# Mutating a nanobody against the helices and loops of L-rhamnose mutarotase

The surface this nanobody covers runs from a helical stretch rich in aspartate, arginine and glutamine onto loops that mix polar residues with phenylalanine and proline. It belongs to the target, an L-rhamnose mutarotase from Acidobacteriota.

Target sequence: MPRYAFKLRIKPEAVEEYEIEHKRVWPELLAKLKSVGISDYSIFRRGQDLTLVLRVDDFDRAWDELDRDPVNQKWQQFMGRLFEPVPDQHNGERFAMLQEVFYLE

Starting nanobody (VHH): EVKLVESGGGLVQPGGSLRLSCAASGFAVSTVLNGWYRQTPGKQRDLVADIGRSGSTRYGDSVKGRFTISRDNTKNTVYLQMNSLKPEDTAVYYCARLDVNYFAPETYWGQGTQVTVSS

All structures and effects on binding described here are computational predictions, with nothing measured. Numbering is sequential along each chain and follows no antibody scheme.

In the starting model, the binder's CDR2 meets target Asp64 and Arg68, while its CDR3 reaches target Phe83, Pro85 and Phe95. Each variant is compared with the template, meaning the best design up to that point. Residues belong to the binder unless labelled as the target's.

## T57S

T57S in CDR2 is predicted to be neutral. Threonine and serine each only graze target Arg68, so the missing methyl group seems to contribute little. Nearby, Arg53 loses its hydrogen bond to the backbone of target Gly92 at no evident cost. The template keeps Thr57.

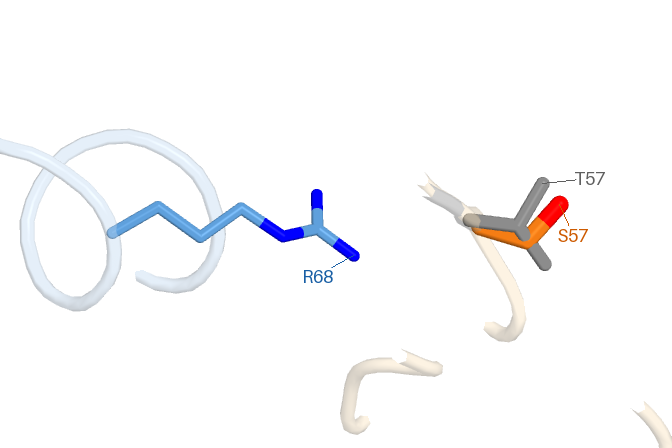
T57S beside target Arg68, with the old side chain in gray, the new one in orange and the target in blue. In every panel, a dashed line is a polar contact in that particular model; a bond that most other predictions lack is treated as absent in the text.

## S56Y

S56Y is predicted to be strongly deleterious. The Ser56 hydroxyl hydrogen-bonds to target Asp64 and Arg68. Tyrosine keeps only the backbone bond to that arginine and lays its ring against target Arg61, which loses contact with Ser54. Tyrosine has a hydroxyl too, but probably holds it too far from the backbone to do the same job.

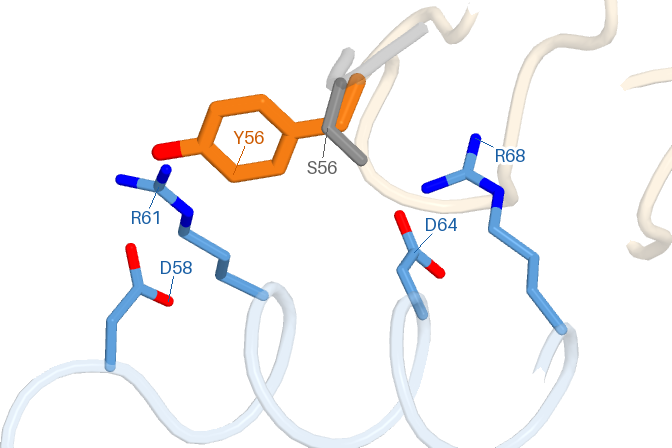
S56Y with target Asp58, Arg61, Asp64 and Arg68.

## S56D

Aspartate at the same position, S56D, is predicted to be damaging. It forms a salt bridge with target Arg61 but gives up serine's side-chain bonds to target Asp64 and Arg68. The binder also shifts, and Tyr102 loses contact with target Phe95. The new charge pair apparently cannot make up for the disruption.

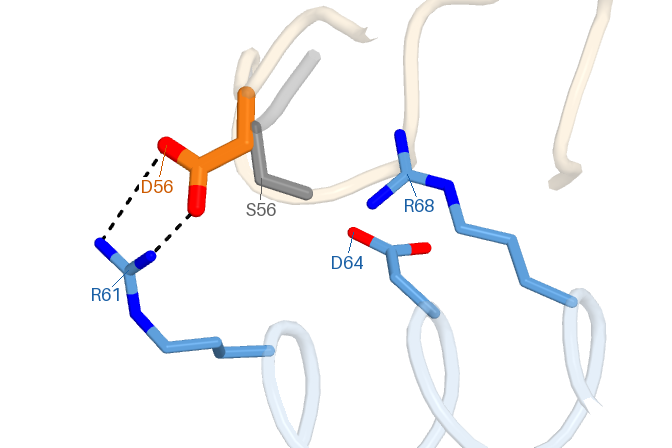
S56D among target Arg61, Asp64 and Arg68.

## S56G

Removing the side chain with S56G is predicted to be deleterious. The backbone bond to target Arg68 survives, while the hydroxyl's bonds disappear, and a new salt bridge from Arg53 to target Asp64 does not rescue the variant. Since glycine adds neither bulk nor charge, this suggests that the hydroxyl itself is useful, although extra flexibility could also matter.

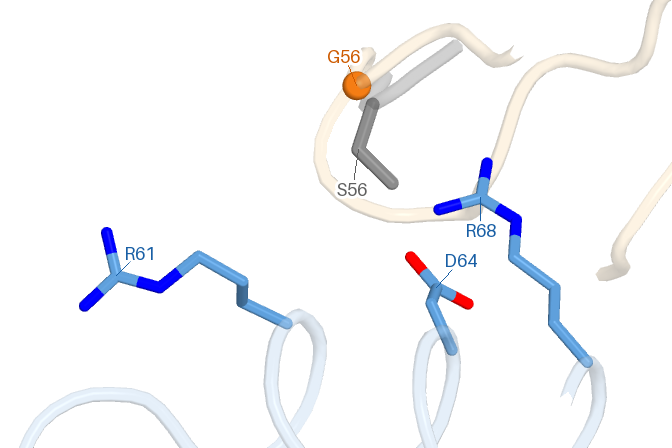
S56G shown with target Arg61, Asp64 and Arg68.

## S54Q

The prediction for S54Q is a damaging effect. Ser54 sits against target Asp60 and Arg61 and hydrogen-bonds to target Asp64 through its backbone and side chain. Glutamine trades all of this for a hydrogen bond to target Asp58, and the binder moves. The longer side chain probably cannot fit where serine lies close against the helix.

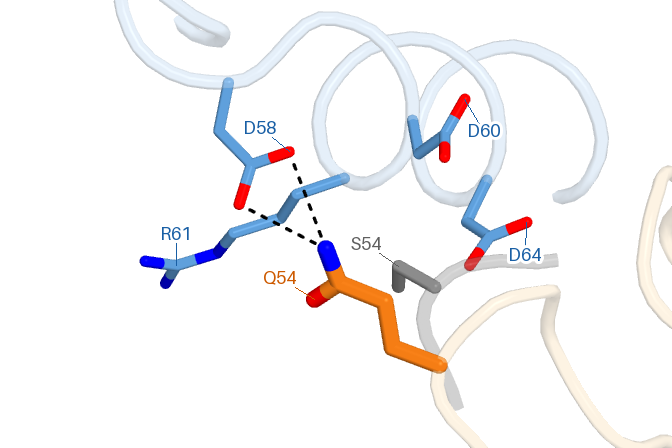
S54Q with target Asp58, Asp60, Arg61 and Asp64.

## I51D

I51D is predicted to be deleterious. Neither residue does more than brush target Arg68, so direct contact does not explain the result. Elsewhere, Arg53 swaps its bond to target Gly92 for salt bridges with target Asp64 and Asp67, and Ser56 loses its bond to target Asp64. This isoleucine usually faces the nanobody's core, where a charge could unsettle CDR2.

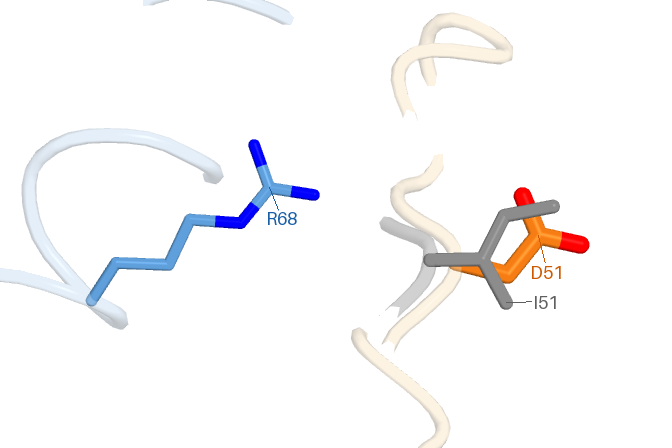
I51D alongside target Arg68.

## S56T

S56T is predicted to be tolerated, with no clear gain. Threonine preserves the hydrogen bonds to target Asp64 and Arg68 and adds some packing against the aspartate. Set beside tyrosine, aspartate and glycine, it suggests that this position favors a hydroxyl close to the backbone. The starting design remains the template.

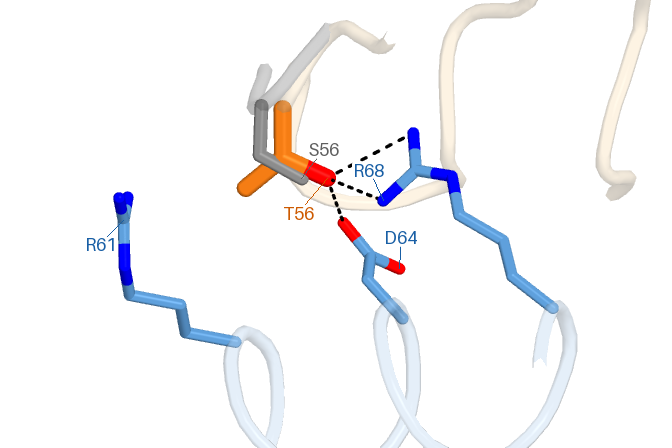
S56T next to target Arg61, Asp64 and Arg68.

## P105V

In CDR3, P105V is predicted to be beneficial. Proline has no consistent contact with the target, whereas valine rests against target Gln73 and Gln77. Its neighbors adjust too: Val100 moves from target Arg94 to target Gln76, and Tyr102 gains a hydrogen bond to target Gln89.

Proline restricts the backbone and lacks an amide hydrogen, so the benefit may come from letting the loop settle as well as from valine's own packing. P105V joins the template.

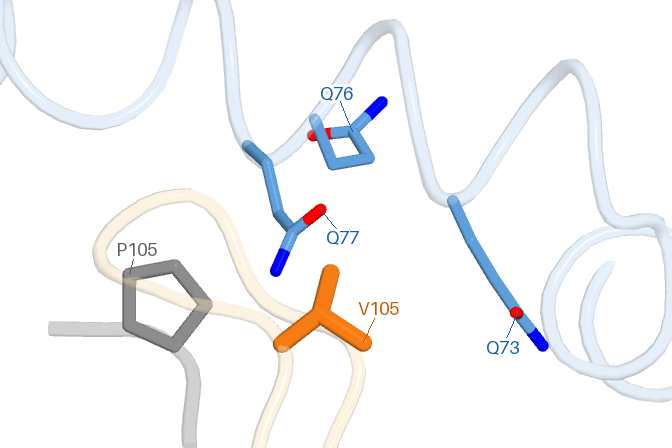
P105V with target Gln73, Gln76 and Gln77.

## S54D

S54D is predicted to be severely damaging. Aspartate makes a salt bridge with target Arg61, but it loses serine's hydrogen bonds and brings a negative charge close to target Asp58 and Asp64. Ser56 also loses its bond to the latter. Repulsion and lost hydrogen bonds plausibly outweigh the attraction, which is why a new charge should be judged against all its neighbors.

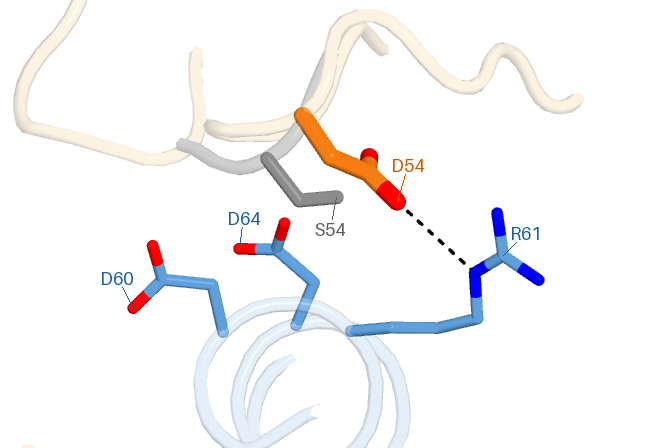
S54D among target Asp60, Arg61 and Asp64.

## S54R

The opposite charge, S54R, is predicted to be strongly deleterious as well. Arginine reaches target Asp58 for a salt bridge and keeps the backbone bond to target Asp64, but the side-chain bond to that residue and the contact with target Arg61 are gone. Thr31 also leaves target Gly92. With neutral, acidic and basic replacements all faring worse, serine's small size and hydroxyl probably matter more than charge, and Ser54 stays.

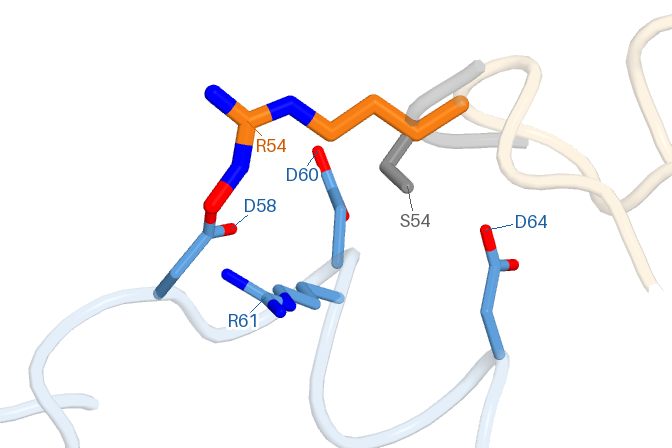
S54R with target Asp58, Asp60, Arg61 and Asp64.

## F103L

F103L is predicted to be advantageous. Leucine covers the same residues as phenylalanine, target Phe83, Glu84 and Pro85, so this contact does not appear to need an aromatic ring. The visible gain is next door, where Tyr102 adds a hydrogen bond to the backbone of target Val86. A smaller hydrophobic neighbor may let the tyrosine seat better. The template now carries P105V+F103L.

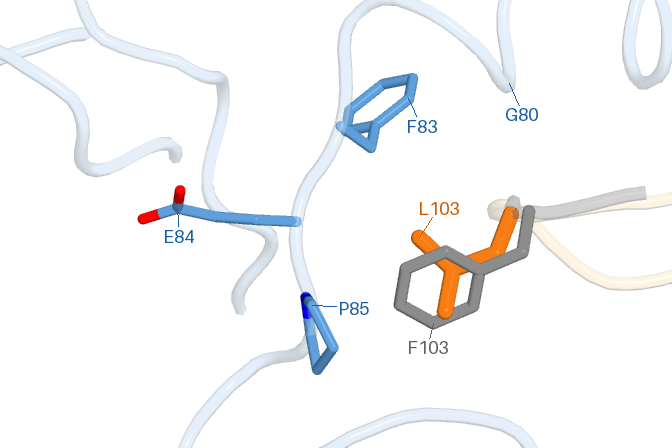
F103L beside target Gly80, Phe83, Glu84 and Pro85.

## A104G

Trimming the next residue with A104G is predicted to be beneficial. Alanine makes no lasting target contact, while glycine comes just within reach of target Gln76, Gln77 and Gly80. Tyr102 gains contact with target Pro85, though a contact between Val105 and target Gln76 is lost.

Glycine's own contacts are so light that the effect is probably indirect, with its backbone freedom allowing CDR3 to follow the surface more closely. The mutation is carried forward.

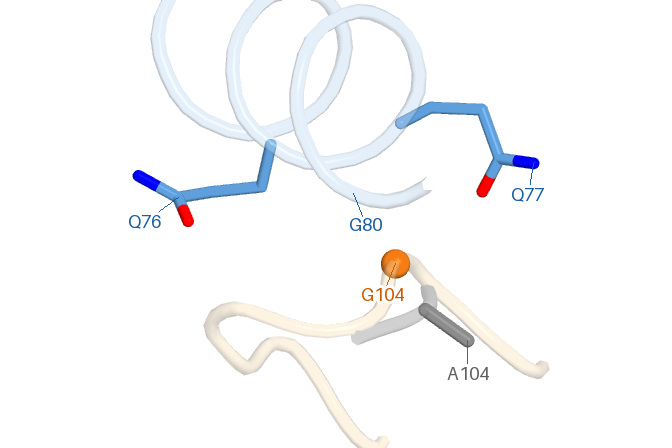
A104G with target Gln76, Gln77 and Gly80.

## I51L

I51L is predicted to be neutral and is not kept. Leucine, like isoleucine, only skims target Arg68, and the other contacts hold. The contrast with aspartate fits the idea that position 51 needs a hydrophobic residue to support the nanobody's own fold.

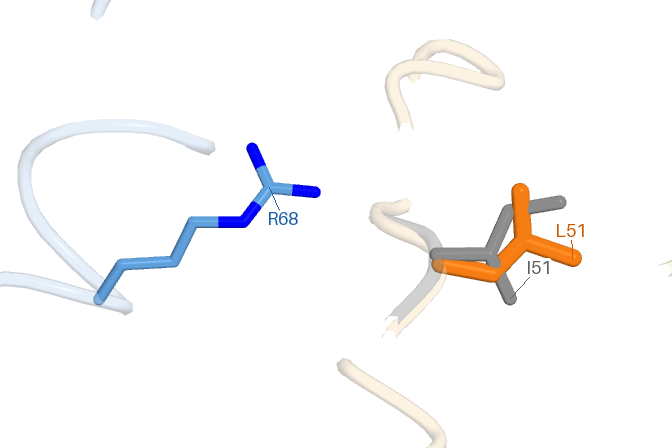
I51L near target Arg68.

## G52A

Adding a methyl group with G52A is predicted to be tolerated. Glycine lies at the edge of contact with target Asp64 and Arg68, and alanine presses on the aspartate. In exchange, the Arg53 backbone and the Ser56 side chain lose their bonds to target Asp64, and Ser54 leaves target Asp60. The new packing may offset these losses, or those bonds may be individually dispensable. The template retains Gly52.

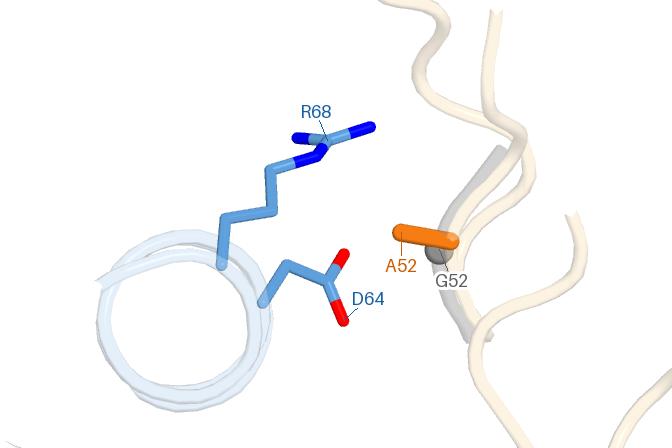
G52A with target Asp64 and Arg68.

## V105H

V105H is predicted to be damaging. In the current template, Val105 lies against target Gln73 and makes a backbone hydrogen bond to target Gln77. Histidine does the same, so the contacts leave the result unexplained. A compact aliphatic side chain may simply suit the spot better than a larger polar ring, and valine stays.

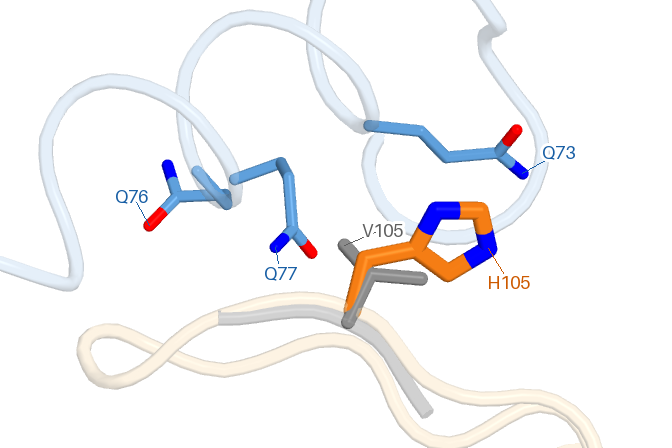
V105H beside target Gln73, Gln76 and Gln77.

## G55R

For G55R, the predicted effect is neutral. Either residue has only marginal contact with target Asp64, and the rest of the interface is unchanged. The arginine probably points toward solvent, which would explain why bulk is accepted between the sensitive positions 54 and 56. The template is unchanged.

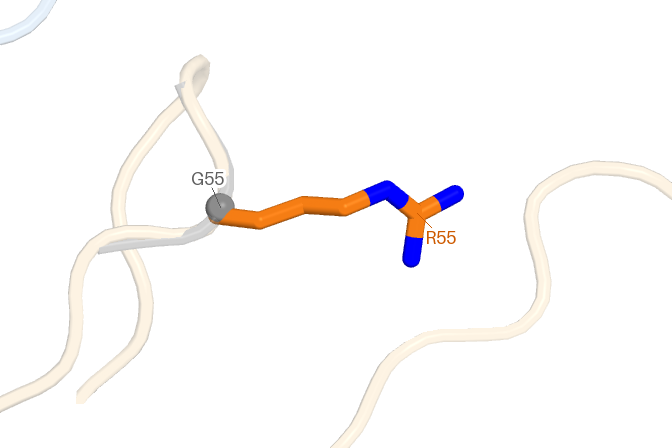
G55R, with no target residue close enough to be drawn.

## R58L

R58L is predicted to be tolerated without being an improvement. Arg58 lies against target Arg68, placing like charges close together, and leucine keeps the contact while removing the charge. That repulsion may be small to begin with, perhaps because Asp50 forms a salt bridge with the same target arginine. Arg58 is retained.

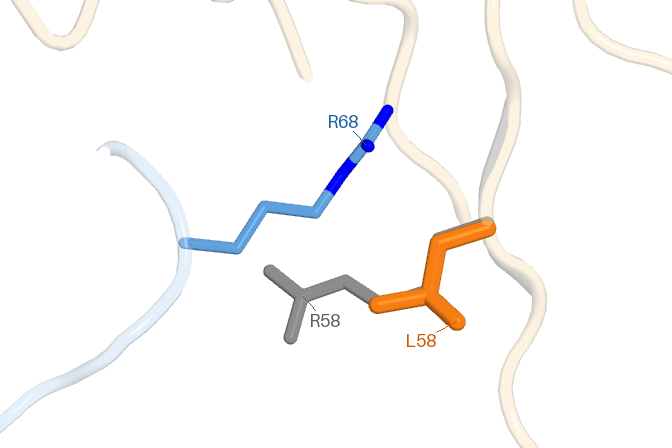
R58L alongside target Arg68.

## V32A

In CDR1, V32A is predicted to be neutral. Neither valine nor alanine engages the target consistently, so the shorter side chain takes nothing obvious from the interface. The template keeps valine.

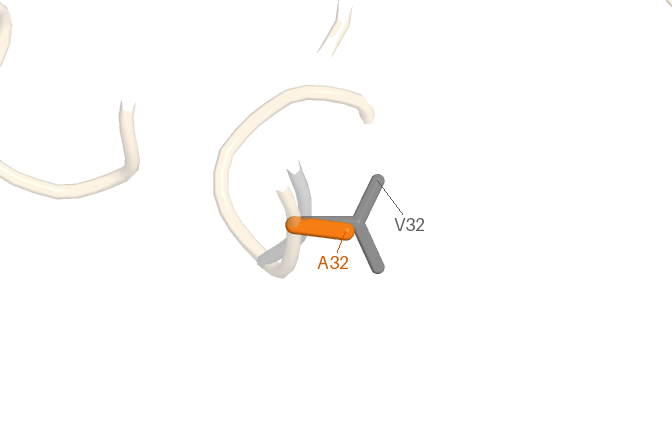
V32A, with no target residue near enough to appear.

## T31N

T31N is predicted to be tolerated. Asparagine rests against target Gly92 just as threonine does, suggesting that this contact can be made by either small polar side chain. With no clear gain, the mutation is not adopted.

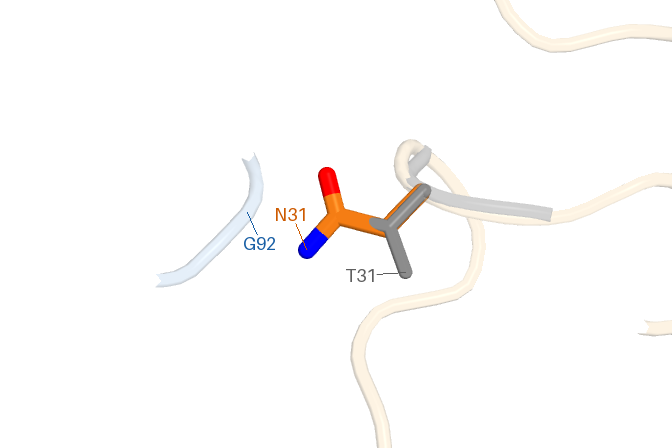
T31N next to target Gly92.

## The resulting sequence

The best design overall is F103L+A104G+P105V. Its modelled interface is a confident one, and its predicted binding is far better than that of the starting nanobody. Each mutation is predicted to be beneficial when added, although F103L and A104G are assessed only on templates that already contain Val105.

Final nanobody: EVKLVESGGGLVQPGGSLRLSCAASGFAVSTVLNGWYRQTPGKQRDLVADIGRSGSTRYGDSVKGRFTISRDNTKNTVYLQMNSLKPEDTAVYYCARLDVNYLGVETYWGQGTQVTVSS

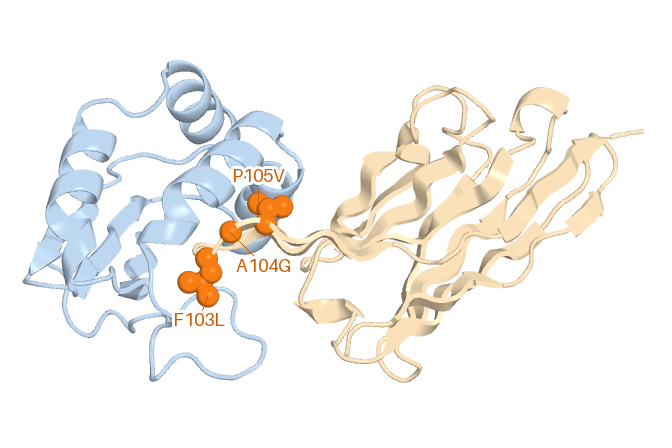
The whole final complex, with the target in pale blue, the binder in pale orange and the F103L+A104G+P105V positions as orange spheres.

## What this target wants from a binder

At the charged helix around target Asp64 and Arg68, the predictions favor short hydroxyl side chains: serine at binder position 54, and serine or threonine at 56. A hydrophobic residue at 51, isoleucine or leucine, appears to support that loop. Asp50 pairs with target Arg68, Leu33 lies against target Asp67 and Arg68, and Arg53 links target Asp64 and Gly92, though no variant probes these binder positions.

Across the glutamine-rich helix and the adjoining loops, the predictions favor a CDR3 with moderately sized aliphatic residues flanking a glycine. Leu103 covers target Phe83 to Pro85, Gly104 probably eases the turn, and Val105 meets target Gln73 and Gln77. Tyr102 is never mutated but looks like an anchor, since it gains a contact with each beneficial mutation. It ends up against target Leu8, Phe83, Pro85 and Phe95, with hydrogen bonds to target Val86 and Gln89.

The predictions disfavor longer or charged residues at 54, loss of the short hydroxyl side chain at 56, aspartate at 51, and proline or histidine at 105. New salt bridges from 54 or 56 do not compensate for replacing serine. The substitutions tried at 31, 32, 52, 55, 57 and 58 are predicted to be neutral, so those positions appear to offer some freedom.